# Designing a minibinder against a HicB-like antitoxin

An isoleucine on a strand of the target meets the starting binder from two directions, pairing backbones with the binder's strand while its side chain lies against the binder's helix. The target is a bacterial HicB-like antitoxin domain-containing protein, and the binder has 87 residues.

Target sequence: MRTIVIVIERAGKNYSAYAPELPGCIATGSTAAEAEANMRKAVELHLEGMAEDGILTDKTSEVMIRRINVAAR

Starting binder: MKKNKKKFKIIMAVFDKRTGKLIIQTNGGTYEENLSKSEIENAKKNQKAMAKLGAEYYEKIEKIDDEETFLDHLDAFIKAIKKLLRQ

This is the structural model for those sequences.
């Protein structure tokens, strides 16, 4: 089981998401939940090219997405 | 007044490390931009800033209802990301 930490931040009236461990994976949404859902898809796409043997029986079962909500400073 | 009801959104931007491409998914299509090795390397240092650019362009683009203006803004977004990654 692998946990990927994501950060979701409010940006204006929308939300942005990124993962410190995965350079170049970003997502956006009109709500934090939407941004997280889009970010999960982005992480899964990114990791699909990195899968060592390509036999992820369930992408969500091998990768846990843990979000951290941070209020804008 | 019966124009297309398209509302444009940037959904996500993802590096495909195998091809070296930035893939941008929108509700108006999927777009790809080639990145240099140095741009990819700099992504680790700039991913928070890239996410902020994504949110800025998401806000700008959601107000757009014509494809030409959307594509102009998408091109500007890609250029802003590359500028950020070349620091």
């Amino acid at each position: 089981m692998r946990t990927i930490v994501i950060v979701i931040e409010r940006a204006g009236k929308n939300y942005s998401a990124y993962a410190p461990e995965l350079p170049g994976c970003i997502a956006t949404g009109s709500t934090a939940a939407e941004a997280e859902a889009n970010m999960r898809k982005a992480v899964e796409l990114h990791l699909e090219g990195m899968a060592e043997d390509g036999i992820l029986t369930d992408k969500t079962s091998e990768v846990m997405i843990r979000r951290i909500n941070v209020a804008a400073r | 007044m019966k124009k297309n009801k398209k509302k444009f959104k940037i959904i996500m931007a993802v590096f495909d490390k195998r091809t070296g491409k930035l893939i941008i998914q929108t509700n108006g299509g999927t777009y790809e931009e080639n990145l240099s090795k140095s741009e990819i390397e700099n992504a680790k240092k700039n991913q928070k800033a890239m996410a902020k650019l994504g949110a800025e362009y998401y806000e700008k683009i959601e107000k757009i209802d014509d494809e030409e203006t959307f594509l102009d803004h998408l091109d500007a977004f890609i250029k802003a990301i590359k500028k950020l990654l070349r620091q």

All structures and effects here are computed, and none has been confirmed by experiment.

## The strand, the helix and the loop after the strand

The first mutant combines I11Q and K48R. Binder I11 pairs backbones with target T28 and touches target N38, while K48, on the binder helix, lies on target Y18 and forms a salt bridge with target E9. The variant is thought to leave the binder better able to bind. Q11 keeps the pairing, and R48 keeps the bridge while packing against E9 too. Arginine's broad charged group may help, though neither substitution is tested alone. This becomes the running best.

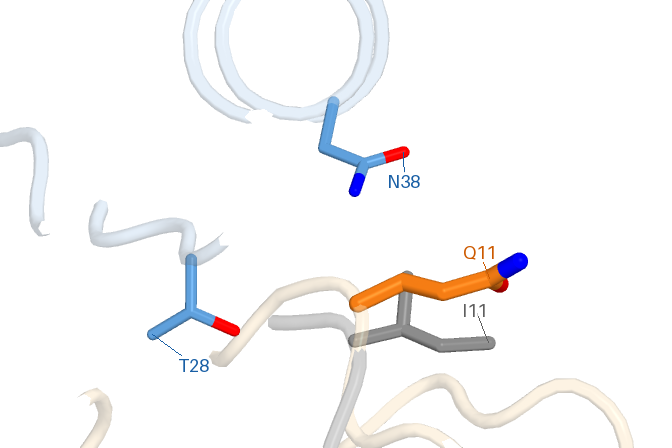
I11Q beside target T28 and N38, with the old side chain gray, the new one orange and target residues blue. Each close-up shows one of several predicted models, with close polar atoms joined by dashes; only those that persist from model to model count as bonds in the text.

Next come F15N and R18Q. Binder F15 pairs with and rests on target G24, and loop residue R18 touches target D53 and I55. Adding both should make binding weaker. No reliable pose emerges, so losing the ring or the positive charge are only possible explanations. The pair is dropped.

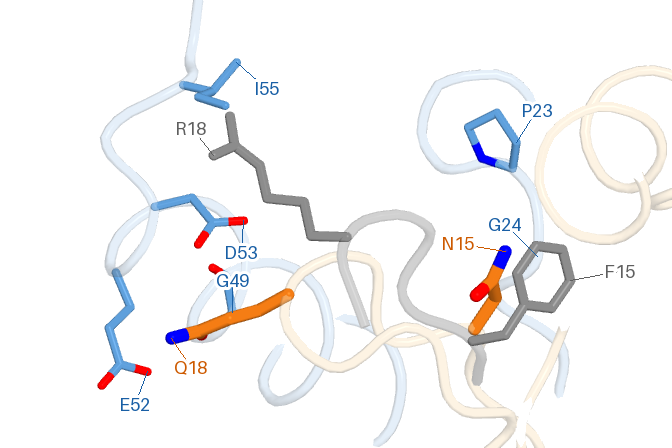
F15N and R18Q with target P23, G24, G49, E52, D53 and I55.

A51L and E62L both alter the binder helix, where A51 sits on target Y18 and I26 and E62 grazes target N14. Swapping them in is predicted to leave a weaker binder. The pose is uncertain, though leucine may crowd the space alanine occupies. Neither is kept.

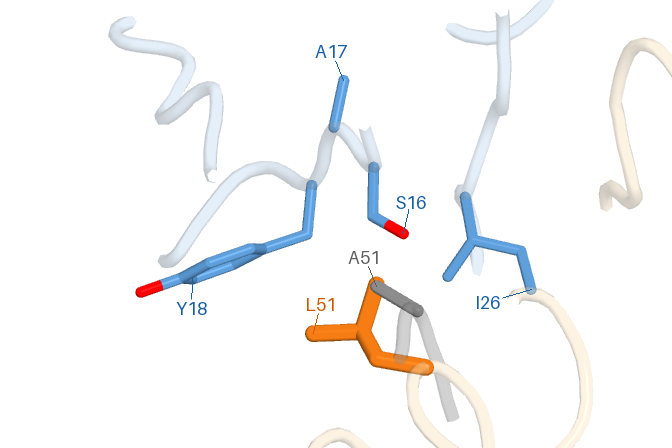
A51L with target S16, A17, Y18 and I26.

K17P replaces a binder loop lysine with no consistent target contact. It seems not to matter for predicted binding. Proline touches target H46 and M50, apparently to little benefit, and K17 stays.

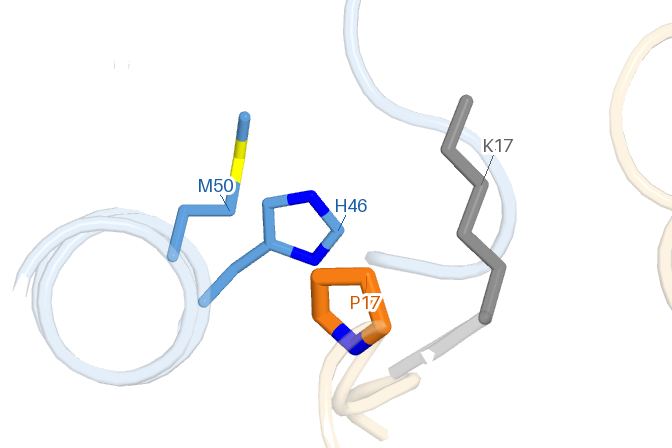
K17P near target H46 and M50, with the old binder laid onto the new pose.

## The strand's side chains and the helix alongside

M12Y changes a binder strand residue lying against target A27, K41 and A42. Placed in the running best, it shifts predicted binding favorably. Tyrosine keeps those neighbors and reaches target N38, so its ring probably covers more of the surface between the target's strand and helix. Y12 is carried forward.

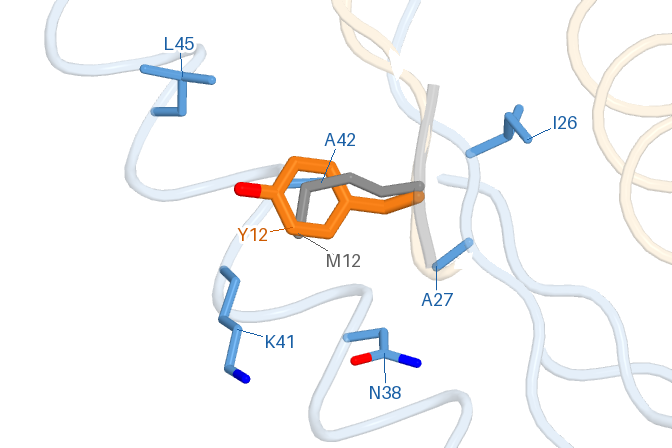
M12Y with target I26, A27, N38, K41, A42 and L45.

The following mutant joins A13V with E59Y. Binder A13 pairs with and packs against target I26, while helix residue E59 only brushes target K13 and N14. With both, the binder is expected to grip far worse. There is no dependable pose to show which added bulk is tolerated less, and both are discarded.

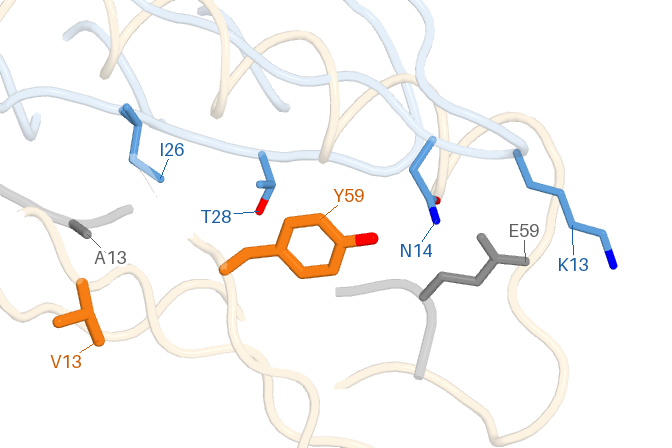
A13V and E59Y with target K13, N14, I26 and T28, the variant laid onto the earlier design's pose.

A13V, at the same contact with target I26, now comes with E62D, which shortens the binder glutamate grazing target N14. This variant is thought to be less able to bind. V13 keeps its contacts and D62 makes no steady ones, while binder K9 loses a salt bridge to target E34 and Q11 leaves target N38. Valine's branch may nudge the strand, but its effect is not isolated. The running best stands.

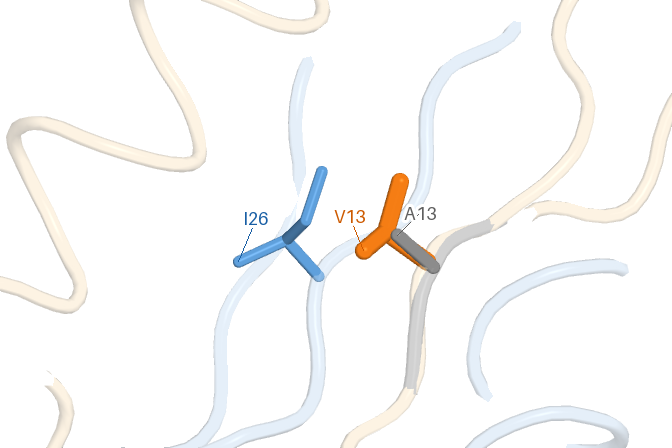
A13V against target I26.

I10V and Q47M alter a binder loop residue whose backbone bonds to target T28 and a helix residue resting on target Y18. Adding them should make binding much weaker. No trustworthy pose results. Methionine cannot make the hydrogen bonds to target backbone that Q47 makes in the starting design, which may contribute. Both are set aside.

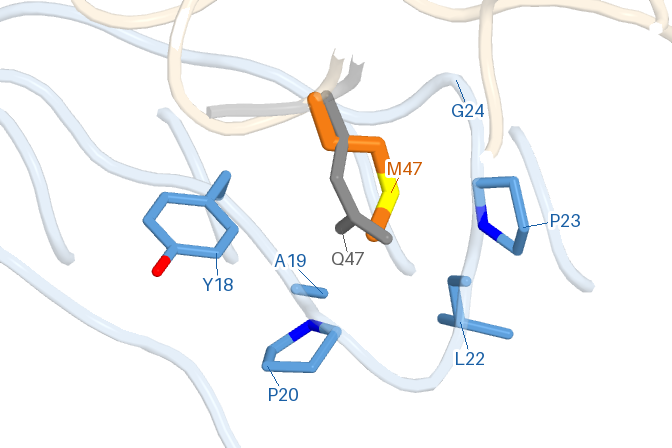
Q47M with target Y18, A19, P20, L22, P23 and G24.

Y12H replaces the binder tyrosine spanning target A27, N38, K41 and A42. The swap is predicted to leave a weaker binder. Histidine holds only A27 and A42, suggesting that a smaller, more polar ring covers this patch poorly. Y12 stays.

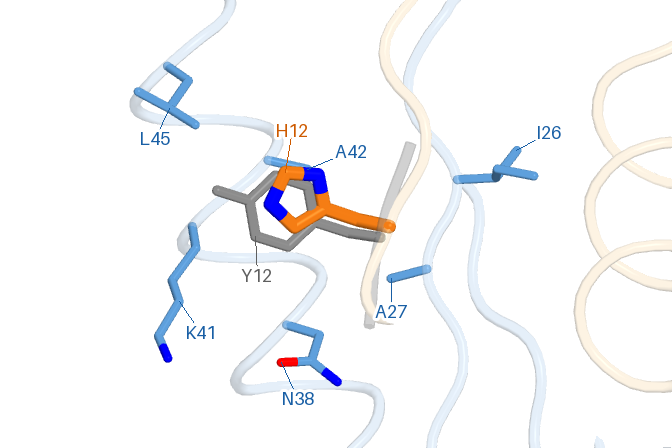
Y12H with target I26, A27, N38, K41, A42 and L45.

## The helix over the target's sheet

G54L and Y58N lie a turn apart on the binder helix. G54 scarcely reaches target I26 and T28, whereas Y58 covers target N14 and T28 through S30 and hydrogen-bonds to target S30 and E34. Together they seem to help predicted binding. L54 packs on target I26, A27 and T28, N58 retains only T28, and binder M50, A55 and E59 gain contacts. Leucine plausibly fills a gap while the smaller N58 lets the helix settle, but the credit belongs to the pair, which enters the running best.

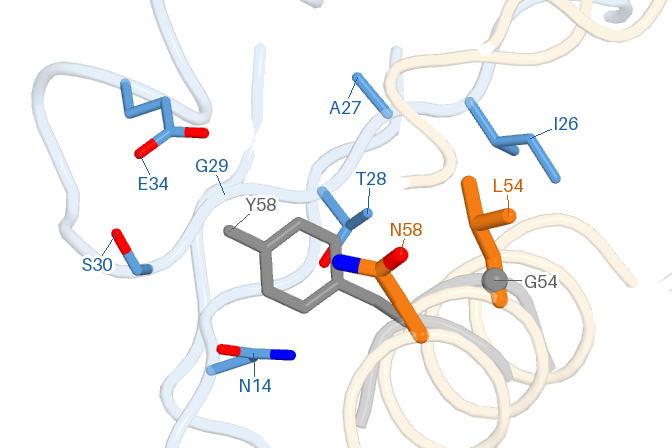
G54L and Y58N with target N14, I26, A27, T28, G29, S30 and E34.

A51I enlarges the binder alanine on target Y18 and I26. It shifts predicted binding unfavorably. Isoleucine trades Y18 for target S16, and binder R48, M50 and A55 each lose a contact, although others appear around the strand. The larger side chain probably props the helix away from the sheet, so A51 stays.

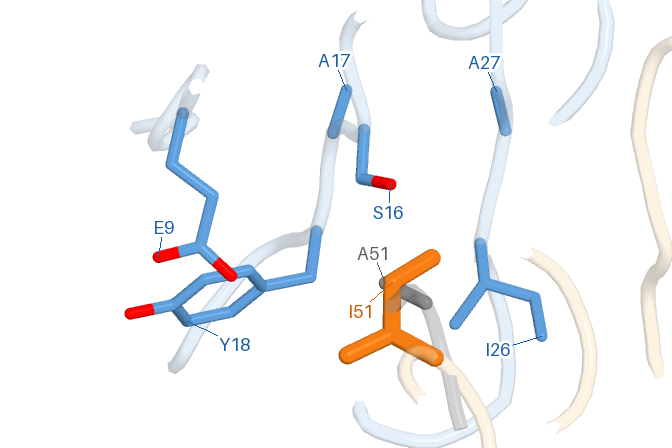
A51I with target E9, S16, A17, Y18, I26 and A27.

K44P replaces the binder helix lysine resting on target P23. With it, the binder is expected to grip about the same. Proline also touches P23, suggesting that this contact needs no charge. It is not adopted.

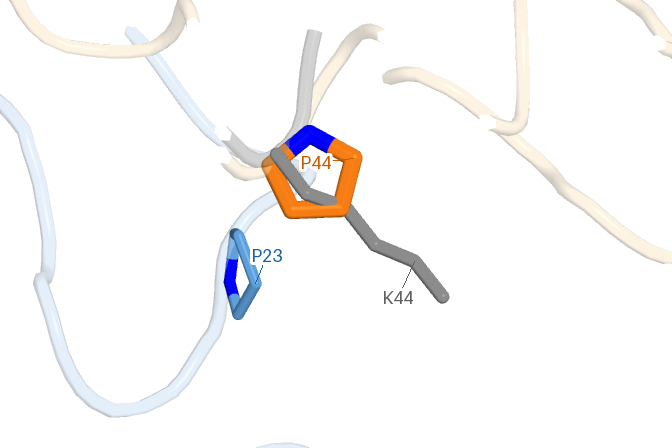
K44P beside target P23.

Q11M is paired with A51L. Binder Q11 bonds to the backbone of target T28 and touches target N38, and A51 sits on target Y18 and I26. The variant is thought to be less able to bind. M11 keeps its contacts and L51 adds target S16, but binder R48, M50 and A55 lose the same contacts as with A51I. That echo points to crowding at position 51 without proving it. Both are dropped.

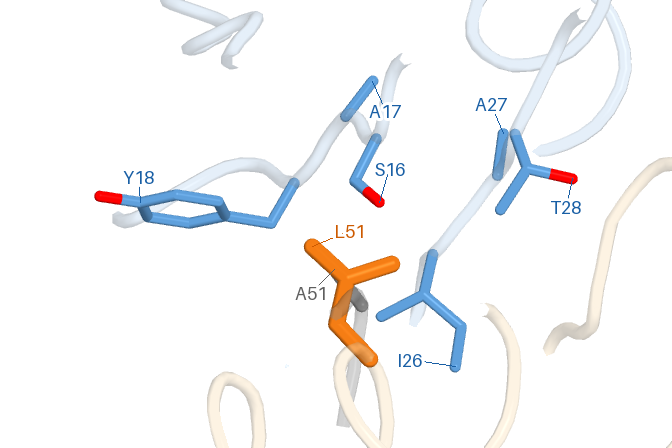
A51L with target S16, A17, Y18, I26, A27 and T28.

A55N changes a binder helix alanine that touches target S16 and bonds through its backbone to target N14. Adding it should make binding no different. Asparagine hydrogen-bonds to target T28 and the backbone of target A11 instead, apparently an even trade. A55 remains.

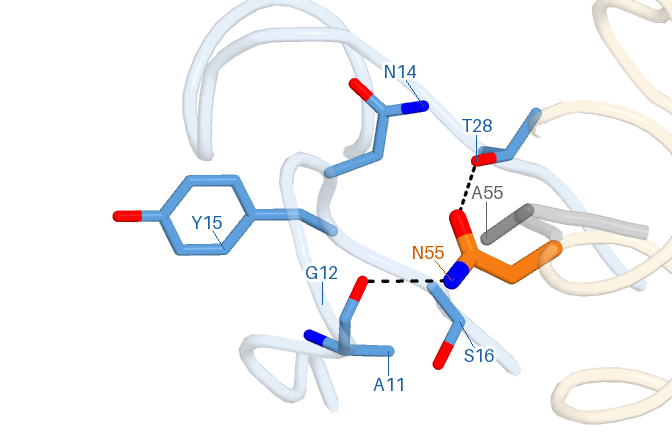
A55N with target A11, G12, N14, Y15, S16 and T28.

## The strand beside the target's helix

Q11L replaces the binder glutamine paired with target T28 and touching target N38. The swap is predicted to leave an equally good binder. Leucine gives up N38 but keeps the pairing, so the backbone probably matters most here. Q11 is retained.

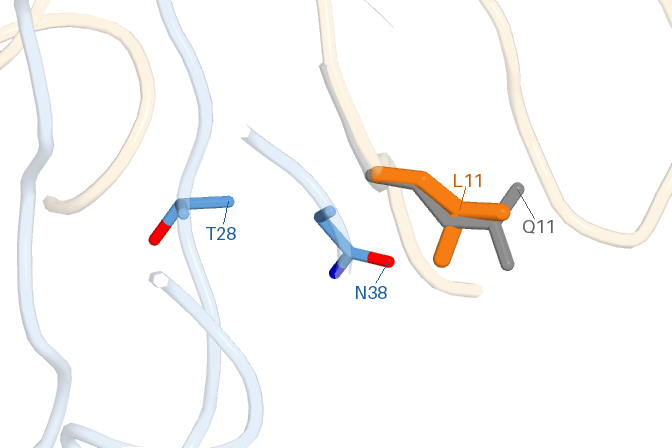
Q11L with target T28 and N38.

V14I lengthens the binder strand residue against target A42, L45 and H46. It seems to help predicted binding. I14 holds A42 and H46 while binder Y12 takes over L45, and binder Q47 and E59 gain hydrogen bonds to target backbone. The extra carbon may improve the fit against the target's helix, and I14 is kept.

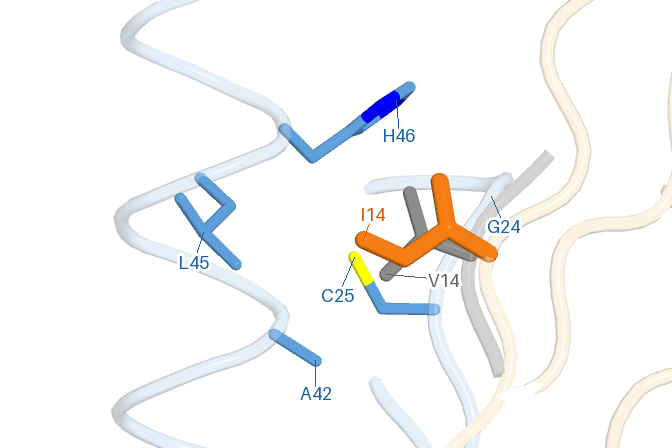
V14I with target G24, C25, A42, L45 and H46.

## What this target wants

The best design overall carries I11Q, M12Y, V14I, K48R, G54L and Y58N. Its modelled interface is confident, and its predicted binding is far better than the starting binder's.

Final binder: MKKNKKKFKIQYAIFDKRTGKLIIQTNGGTYEENLSKSEIENAKKNQRAMAKLLAEYNEKIEKIDDEETFLDHLDAFIKAIKKLLRQ

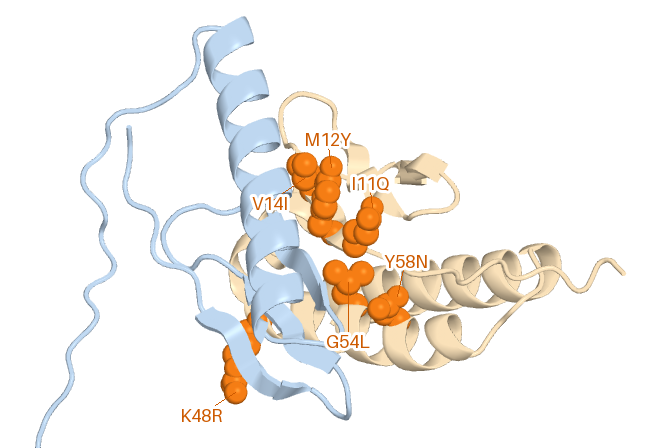
The final complex, with the target pale blue, the binder pale orange and side chains that differ from the start as orange spheres.

The predictions favor a binder strand whose positions 11, 13 and 15 pair backbones with target T28, I26 and G24. Toward the target's helix, they prefer tyrosine at binder position 12 over methionine or histidine, and isoleucine at 14 over valine.

On the binder helix, they favor a small alanine at 51 and leucine at 54, with asparagine at 58, over target I26 and T28. The favored design also has binder Q47 bonding to target backbone, and binder K9, R18 and R48 forming salt bridges with target E34, D53 and E9.

Binder positions 11, 17, 44 and 55 appear to tolerate the single substitutions tried. The clearest things to avoid are bulk at 51 and histidine at 12. Replacing binder I10, A13, F15, R18 or Q47 also calls for caution, though the evidence there comes only from paired substitutions.